The starting design is a 73-residue minibinder with three helices, modelled against archaeoflavoprotein AfpA from Archaea. Its third helix makes most of the contact, with support from the other two and the C-terminal tail.

Target sequence: MKIAWGITGAGDRLEECVKLMKSLADKYRDRVEVYAYISKSGVVVLRHYRLLDYVRSNFKTFTEISANEPFLAGQLQKGEFEFLLIMPATSNTVAKLAVGIADTLLTNAAISAVKAFKPVYIFPTDREEGLITTKLPNGKELVLRVRKEDAENVRKLREMEGFYVLNDPREVESVIEKHLEDINRRTLKDLRRGQPTSQQKL

Starting binder sequence: GDEELAERLKQRLFDLVAQMVAVAHTDDARVKELIEQLIATYARYTEIIPYDDSPEYQQVMDAIVLLIGKFGD

All structures and binding outcomes here are computed predictions, with no affinity measurements behind them.

On the binder's third helix, Met61, Val65 and Ile68 cover a target patch around Val44, Val45, His48 and Tyr49. Binder Leu66 and Leu67, with Val21 from the first helix, meet the target strands carrying Ile132, Leu136, Leu142 and Leu144. The second helix lies along target Lys40, Val44 and Arg47, while the tail hydrogen-bonds into a polar site around target Ser39, Thr90, Asn92 and Lys96. Each round modifies the running best, initially this design.

Problem: How would you rate Asp62→Tyr as a modification to binding?

Solution: Neutral, the prediction suggests. On the third helix, Asp62 hydrogen-bonds to target His48, whereas tyrosine rests against target Thr134. The new contact may offset the lost bond, or that bond may matter little. The substitution is not kept.

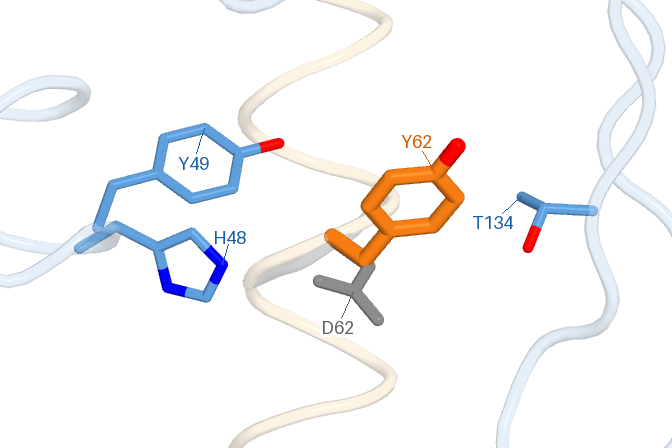
Asp62→Tyr, with the old side chain in gray, the new one in orange, and target His48, Tyr49 and Thr134 in blue. Only one of the repeated predictions is pictured each time, with dashes for its possible hydrogen bonds; some don't hold up in repeat predictions, and the text doesn't count them.

Problem: Does Tyr42→Gln/Ile68→Glu/Asp73→Asn enhance affinity over the running best?

Solution: No, predicted affinity is diminished. On the second helix, Gln42 hydrogen-bonds to target Arg47, where tyrosine lay against it. Glu68 gains a hydrogen bond to target Ser41 but loses isoleucine's contacts with target Gly9 and Val44, and Asn73 rearranges the tail's hydrogen bonds. Placing a charge on a nonpolar patch is a plausible cost, though this round cannot separate the substitutions. None is kept.

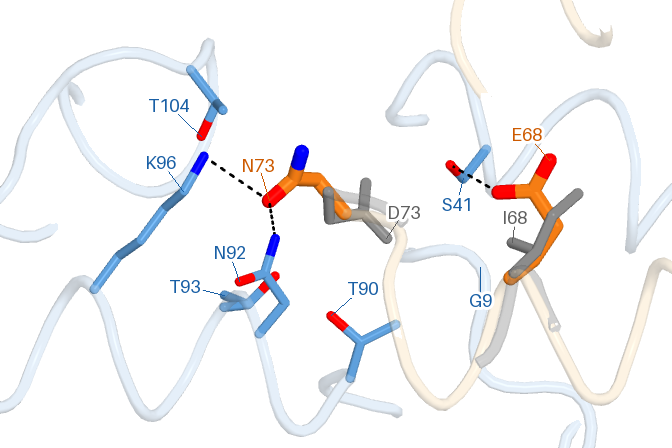
Asp73→Asn and Ile68→Glu, with target residues including Gly9, Ser41, Asn92 and Lys96.

Problem: Is Ile39→Gln likely to harm binding?

Solution: Yes, it is predicted to be harmful. Ile39, on the second helix, touches target Lys40 and Val44. Glutamine keeps the former contact and trades the latter for a hydrogen bond to target Ser41. A polar group must shed water to form such a bond, and here the bond may not repay that cost. Isoleucine stays.

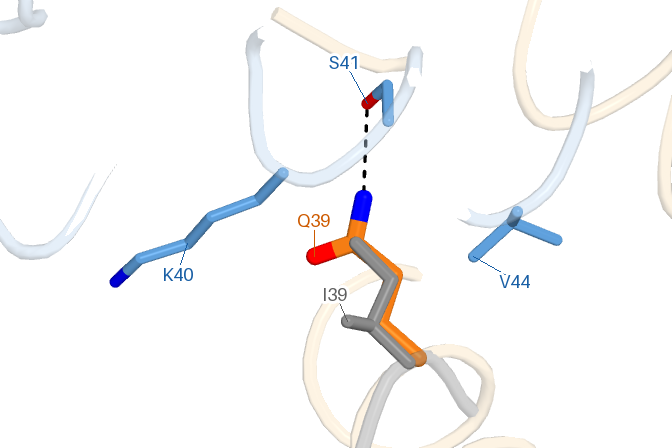
Ile39→Gln beside target Lys40, Ser41 and Val44.

Problem: Could you help check whether the Met61→His version binds better than the running best?

Solution: It is predicted to be a far poorer binder, and is dropped. Methionine lies against target His48, and histidine keeps that contact and adds a hydrogen bond. Elsewhere, however, binder Ile39, Tyr51 and Glu56 lose contacts. A rigid, polar ring may fit less easily than flexible methionine, unsettling the wider interface.

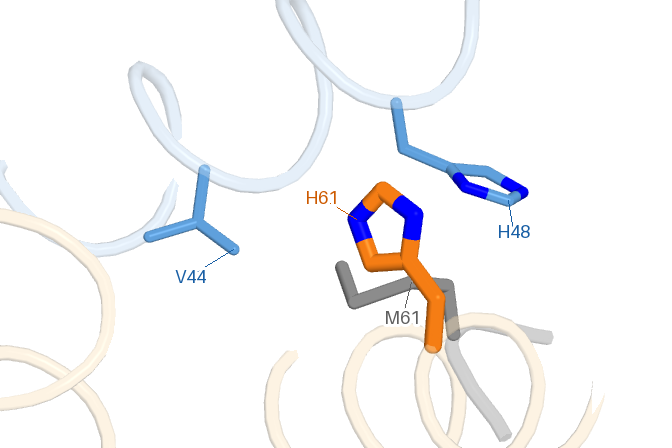
Met61→His with target Val44 and His48.

Problem: Up, down, or flat: how does Gly72→Leu affect binding?

Solution: Sharply down, in the prediction. The backbone of Gly72, in the tail, hydrogen-bonds to target Asn92. Leucine loses that bond and only grazes the target, and neighbouring binder Phe71 also loses its bond to Asn92. Glycine probably permits a backbone shape or close approach that leucine cannot, and it stays.

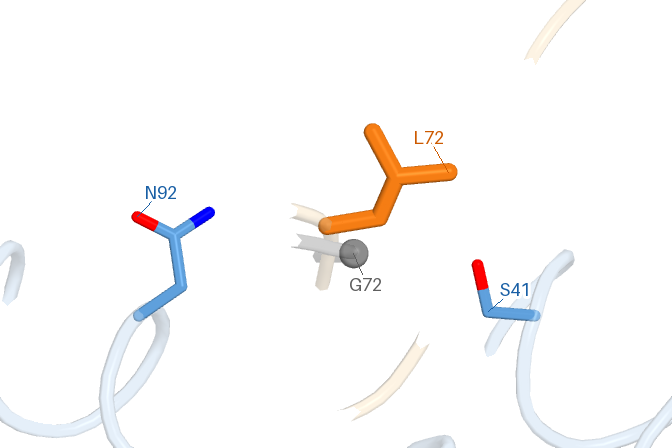
Gly72→Leu near target Ser41 and Asn92.

Problem: How would you rate the effect of Asp27→Asn/Lys32→Ile/Glu56→Tyr on binding?

Solution: Harmful, according to the prediction. Loop position 27 has no lasting target contact either way. On the second helix, Ile32 loses lysine's faint touch on target Asn92, while on the third, Tyr56 meets target Pro137 as glutamate does. Binder Ile39 also slips off target Val44. These small shifts do not clearly explain the decline, and the set is discarded.

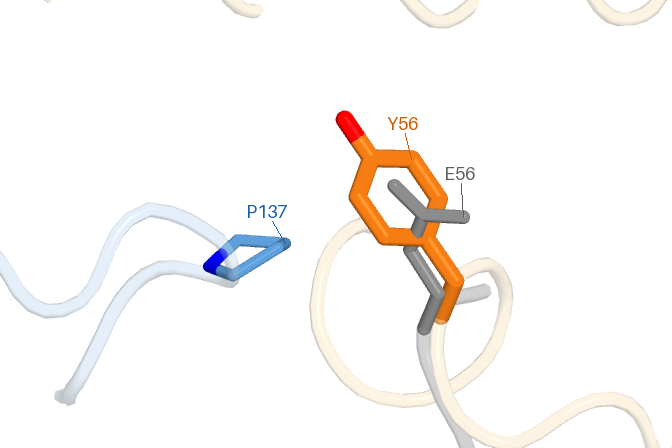
Glu56→Tyr beside target Pro137.

Problem: Does Gln59→Met/Met61→Tyr show enhanced affinity over the running best?

Solution: No, computed affinity is diminished. On the third helix, Met59 extends glutamine's contact with target Pro137 to Lys135 and Leu136. Tyr61, though, scarcely reaches target His48, and binder Val21 and Ile39 lose contacts. Together with the histidine result, this suggests that rings suit position 61 poorly, although tyrosine is not tested alone. Neither substitution is kept.

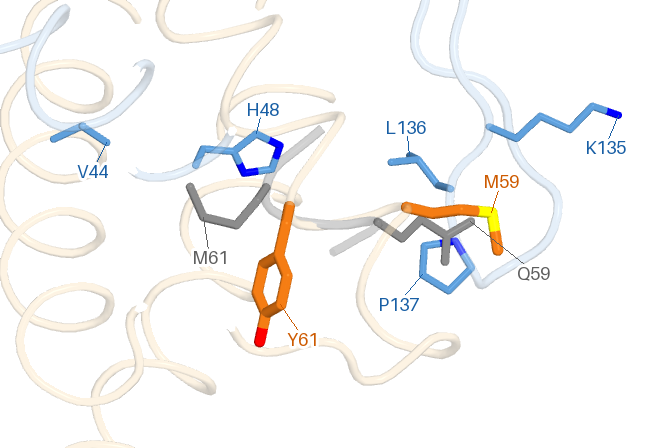
Gln59→Met and Met61→Tyr with target Val44, His48, Lys135, Leu136 and Pro137.

Problem: Is Glu56→Asp likely to be harmful to binding?

Solution: No, it is expected to be neutral. Aspartate keeps the charge but is shorter, and glutamate's contact with target Pro137 fades to a light touch. That contact apparently contributes little. The starting design remains the running best.

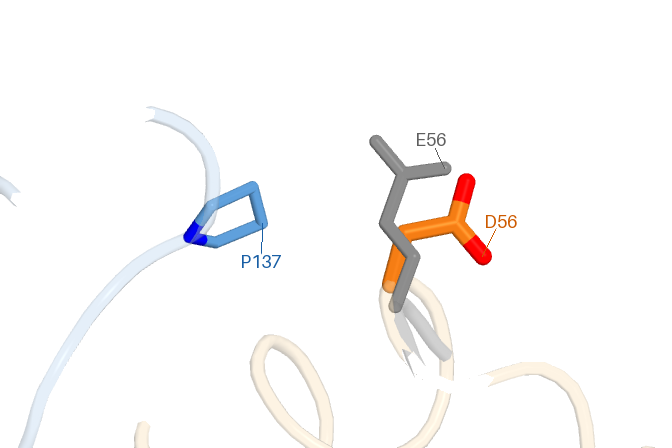
Glu56→Asp next to target Pro137.

Problem: A second opinion, please: is the Gly69→Arg version a better binder than the running best?

Solution: Yes, it is predicted to be the better binder. Gly69, on the third helix, only skims the target. Arginine reaches out to form salt bridges with target Asp12 and Asp126 and lies against target Leu144. Supplying a positive charge to this acidic spot seems to outweigh contacts lost by binder Ile39, Leu67 and Lys70. This variant becomes the running best.

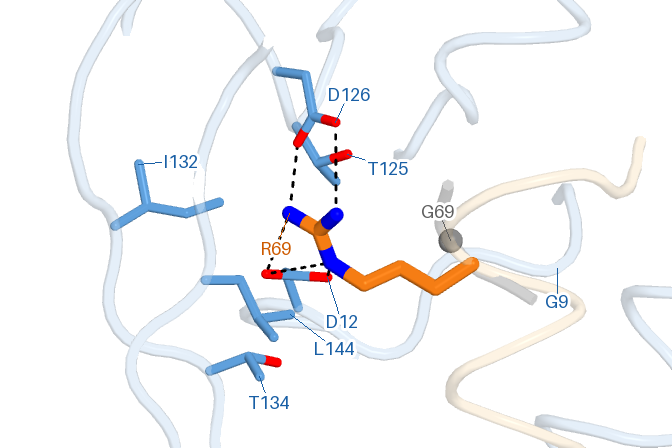
Gly69→Arg among target residues including Asp12, Asp126, Ile132 and Leu144.

Problem: Does binding go up, down, or stay flat with Ile39→Trp/Asp62→Thr?

Solution: Predicted binding goes down. In the running best, Ile39 meets target Lys40 and Ser41, and tryptophan adds target Val44. Thr62 gives up aspartate's hydrogen bond to target His48 and its contact with target Leu136. Since that bond was dispensable with Tyr62, tryptophan's bulk or threonine's lack of a replacement contact may be responsible. The pair is set aside.

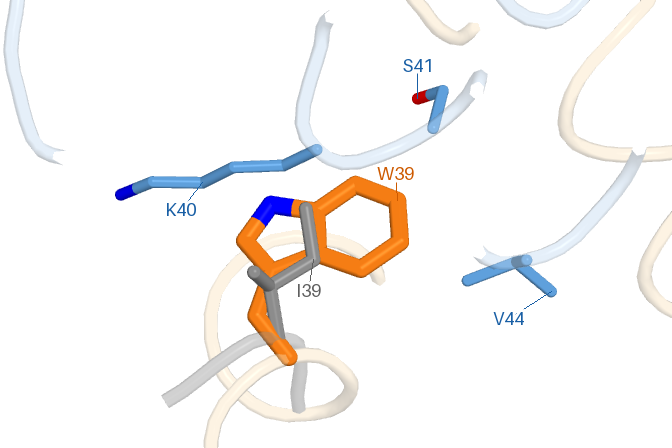
Ile39→Trp with target Lys40, Ser41 and Val44.

Problem: How would you rate Tyr42→His/Lys70→Leu as a change to binding?

Solution: Beneficial, by the prediction. His42 keeps tyrosine's contacts with target Val44 and Arg47, without the hydrogen bond to Arg47. On the third helix, Lys70 by now only brushes target Ser91, whereas leucine settles against target Ile132 and Leu144. Binder Leu67 also regains target Leu144. A fuller hydrophobic cluster is the likely explanation, though neither substitution is isolated. Both join the running best.

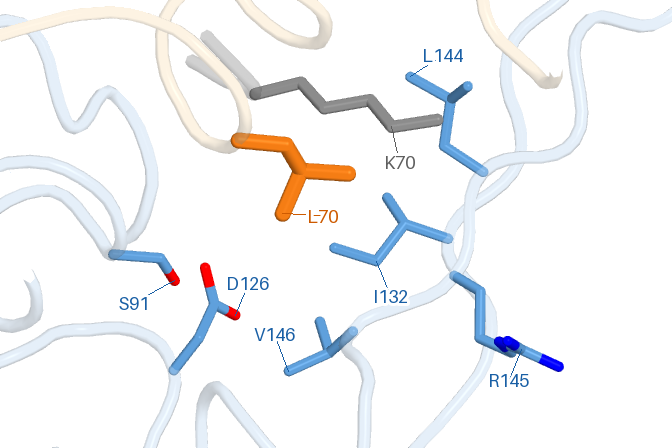
Lys70→Leu with target residues including Ser91, Ile132 and Leu144.

Problem: Does the Val21→Ile/Glu56→Asp/Phe71→Tyr variant have greater affinity than the running best?

Solution: No, modelled affinity is comparable. Ile21 covers target Leu136 and Leu142 just as valine does, and Asp56 stays against target Pro137. Tyr71 bonds to target Asn92 through its backbone, where phenylalanine has only a glancing contact, while binder Leu67 loses target Leu142. These conservative changes may roughly cancel, and they are not carried forward.

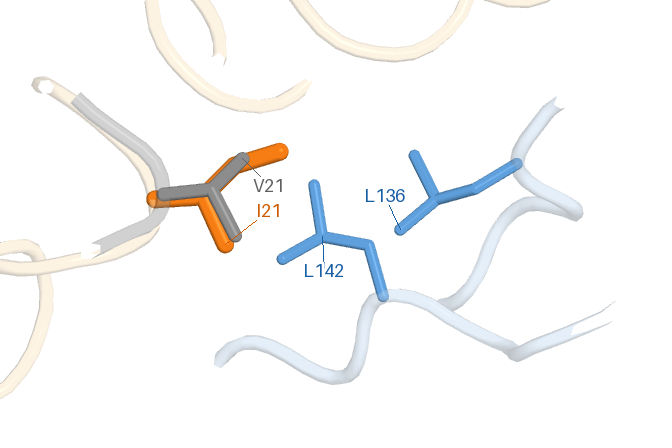
Val21→Ile beside target Leu136 and Leu142.

Problem: Is His25→Leu/Glu56→Gln likely to harm binding?

Solution: Yes, and the predicted harm is large. His25, in a binder loop, hydrogen-bonds to the backbone of target Val143, which a leucine side chain cannot do. Nearby binder Val21 loses target Leu136 and Leu142, and Gln56 leaves target Pro137. Because loosening position 56 was tolerated earlier, losing the histidine anchor is the likelier cause. Both substitutions are rejected.

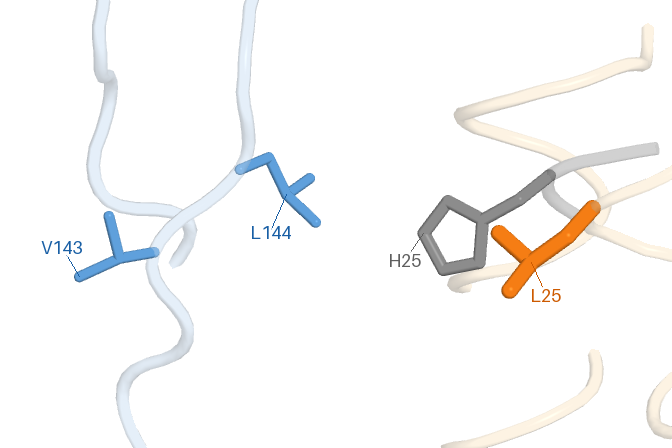
His25→Leu near target Val143 and Leu144.

Problem: Would you check whether His42→Glu/Gln59→Ser/Ile68→Phe makes a better binder than the running best?

Solution: The two are predicted to be on par. Glu42 keeps histidine's contacts and adds a salt bridge to target Arg47, and Ser59 adds a hydrogen bond to the backbone of target Lys135. Phe68 covers target Ser41, Val44 and Val45 like isoleucine, but loses target Gly9. The contacts do not reveal why the new bonds bring no net gain. The running best is unchanged.

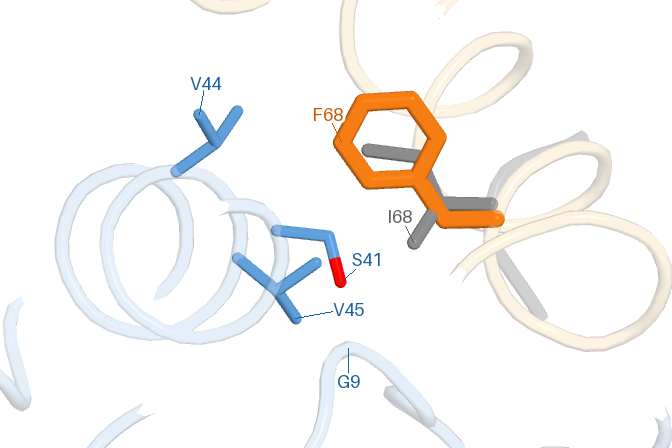
Ile68→Phe with target Gly9, Ser41, Val44 and Val45.

Problem: Up, down, or flat: what does Lys10→Arg/Ile64→Leu/Asp73→Asn do to binding?

Solution: Up, as computed. Position 10, on the first helix, makes no lasting target contact, and position 64, on the third, only grazes target Val44 with either residue. Asn73 replaces aspartate's salt bridge to target Lys96 with a hydrogen bond and loses a backbone bond to target Ser41, while binder Leu70 gains a backbone bond with target Asn92.

A neutral amide may be easier to bury here, particularly as the starting Asp73 lay near the like-charged target Glu64. Yet Asn73 also appeared in a losing combination and is never tested alone, so the credit belongs to the set, which becomes the running best.

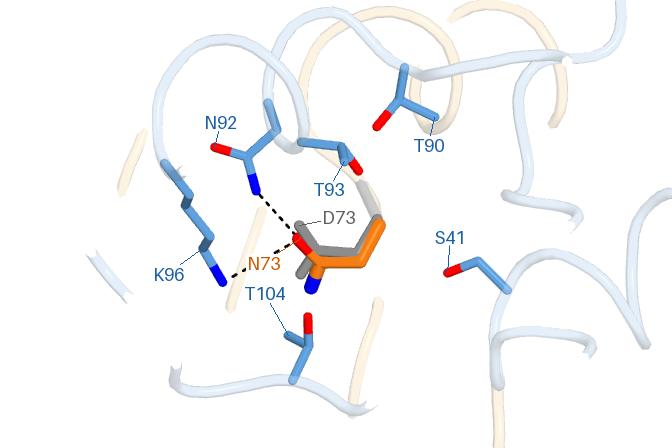
Asp73→Asn among target residues including Ser41, Asn92, Lys96 and Thr104.

Problem: How would you rate Lys32→Tyr/Glu36→Asp for its effect on binding?

Solution: Harmful, the prediction indicates. Lys32 now hydrogen-bonds to target Asn92, which tyrosine merely brushes. Position 36, also on the second helix, has no stable target contact either way. Binder Leu70 loses its backbone bond to target Asn92, and binder His42 leaves target Arg47. A weakened network around Asn92 plausibly explains the decline, and the pair is not kept.

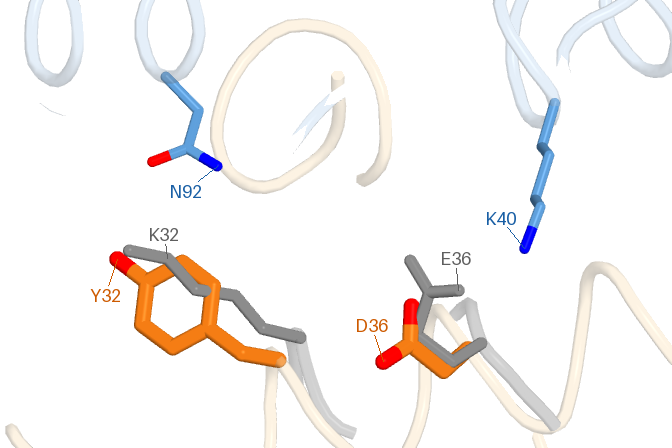
Lys32→Tyr and Glu36→Asp with target Lys40 and Asn92.

The best design overall carries Lys10→Arg/Tyr42→His/Ile64→Leu/Gly69→Arg/Lys70→Leu/Asp73→Asn. It is predicted to bind far better than the start, and its interface is modelled with confidence.

Final binder sequence: GDEELAERLRQRLFDLVAQMVAVAHTDDARVKELIEQLIATHARYTEIIPYDDSPEYQQVMDALVLLIRLFGN

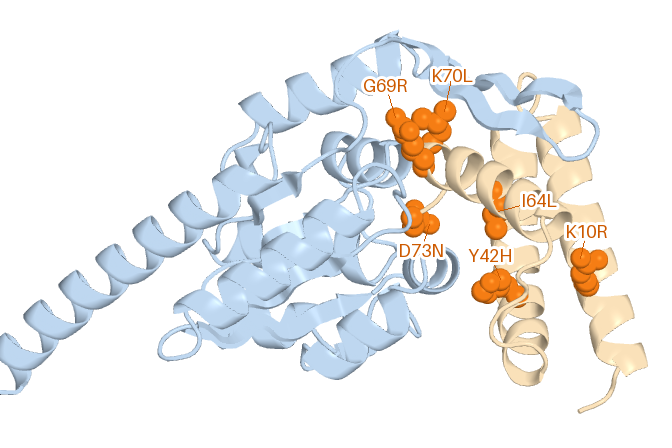
The whole final complex, with the target in pale blue, the binder in pale orange, and side chains that differ from the start as orange spheres.

Against this target, the predictions favor a third helix that combines nonpolar contacts with a well-placed positive charge. Arginine at binder position 69, beside target Asp12 and salt-bridged to target Asp126, is the only gain traced to a single substitution. Around it, binder Leu66, Leu67, Leu70 and Val21 cover the target's hydrophobic strands. Facing the target helix, the favored binder residues are a flexible methionine at 61, isoleucine at 39, and nonpolar side chains at 65 and 68.

At the polar sites, the predictions favor glycine at binder position 72 and, on evidence from combined substitutions, asparagine at 73, lysine at 32 to reach target Asn92, and histidine at 25 to hold the backbone of target Val143. Binder positions 42, 56 and 62 tolerate some variation. The predictions argue against bulk at 72, rings at 61, glutamine at 39 and probably a charge at 68, even where the replacement offers a new hydrogen bond.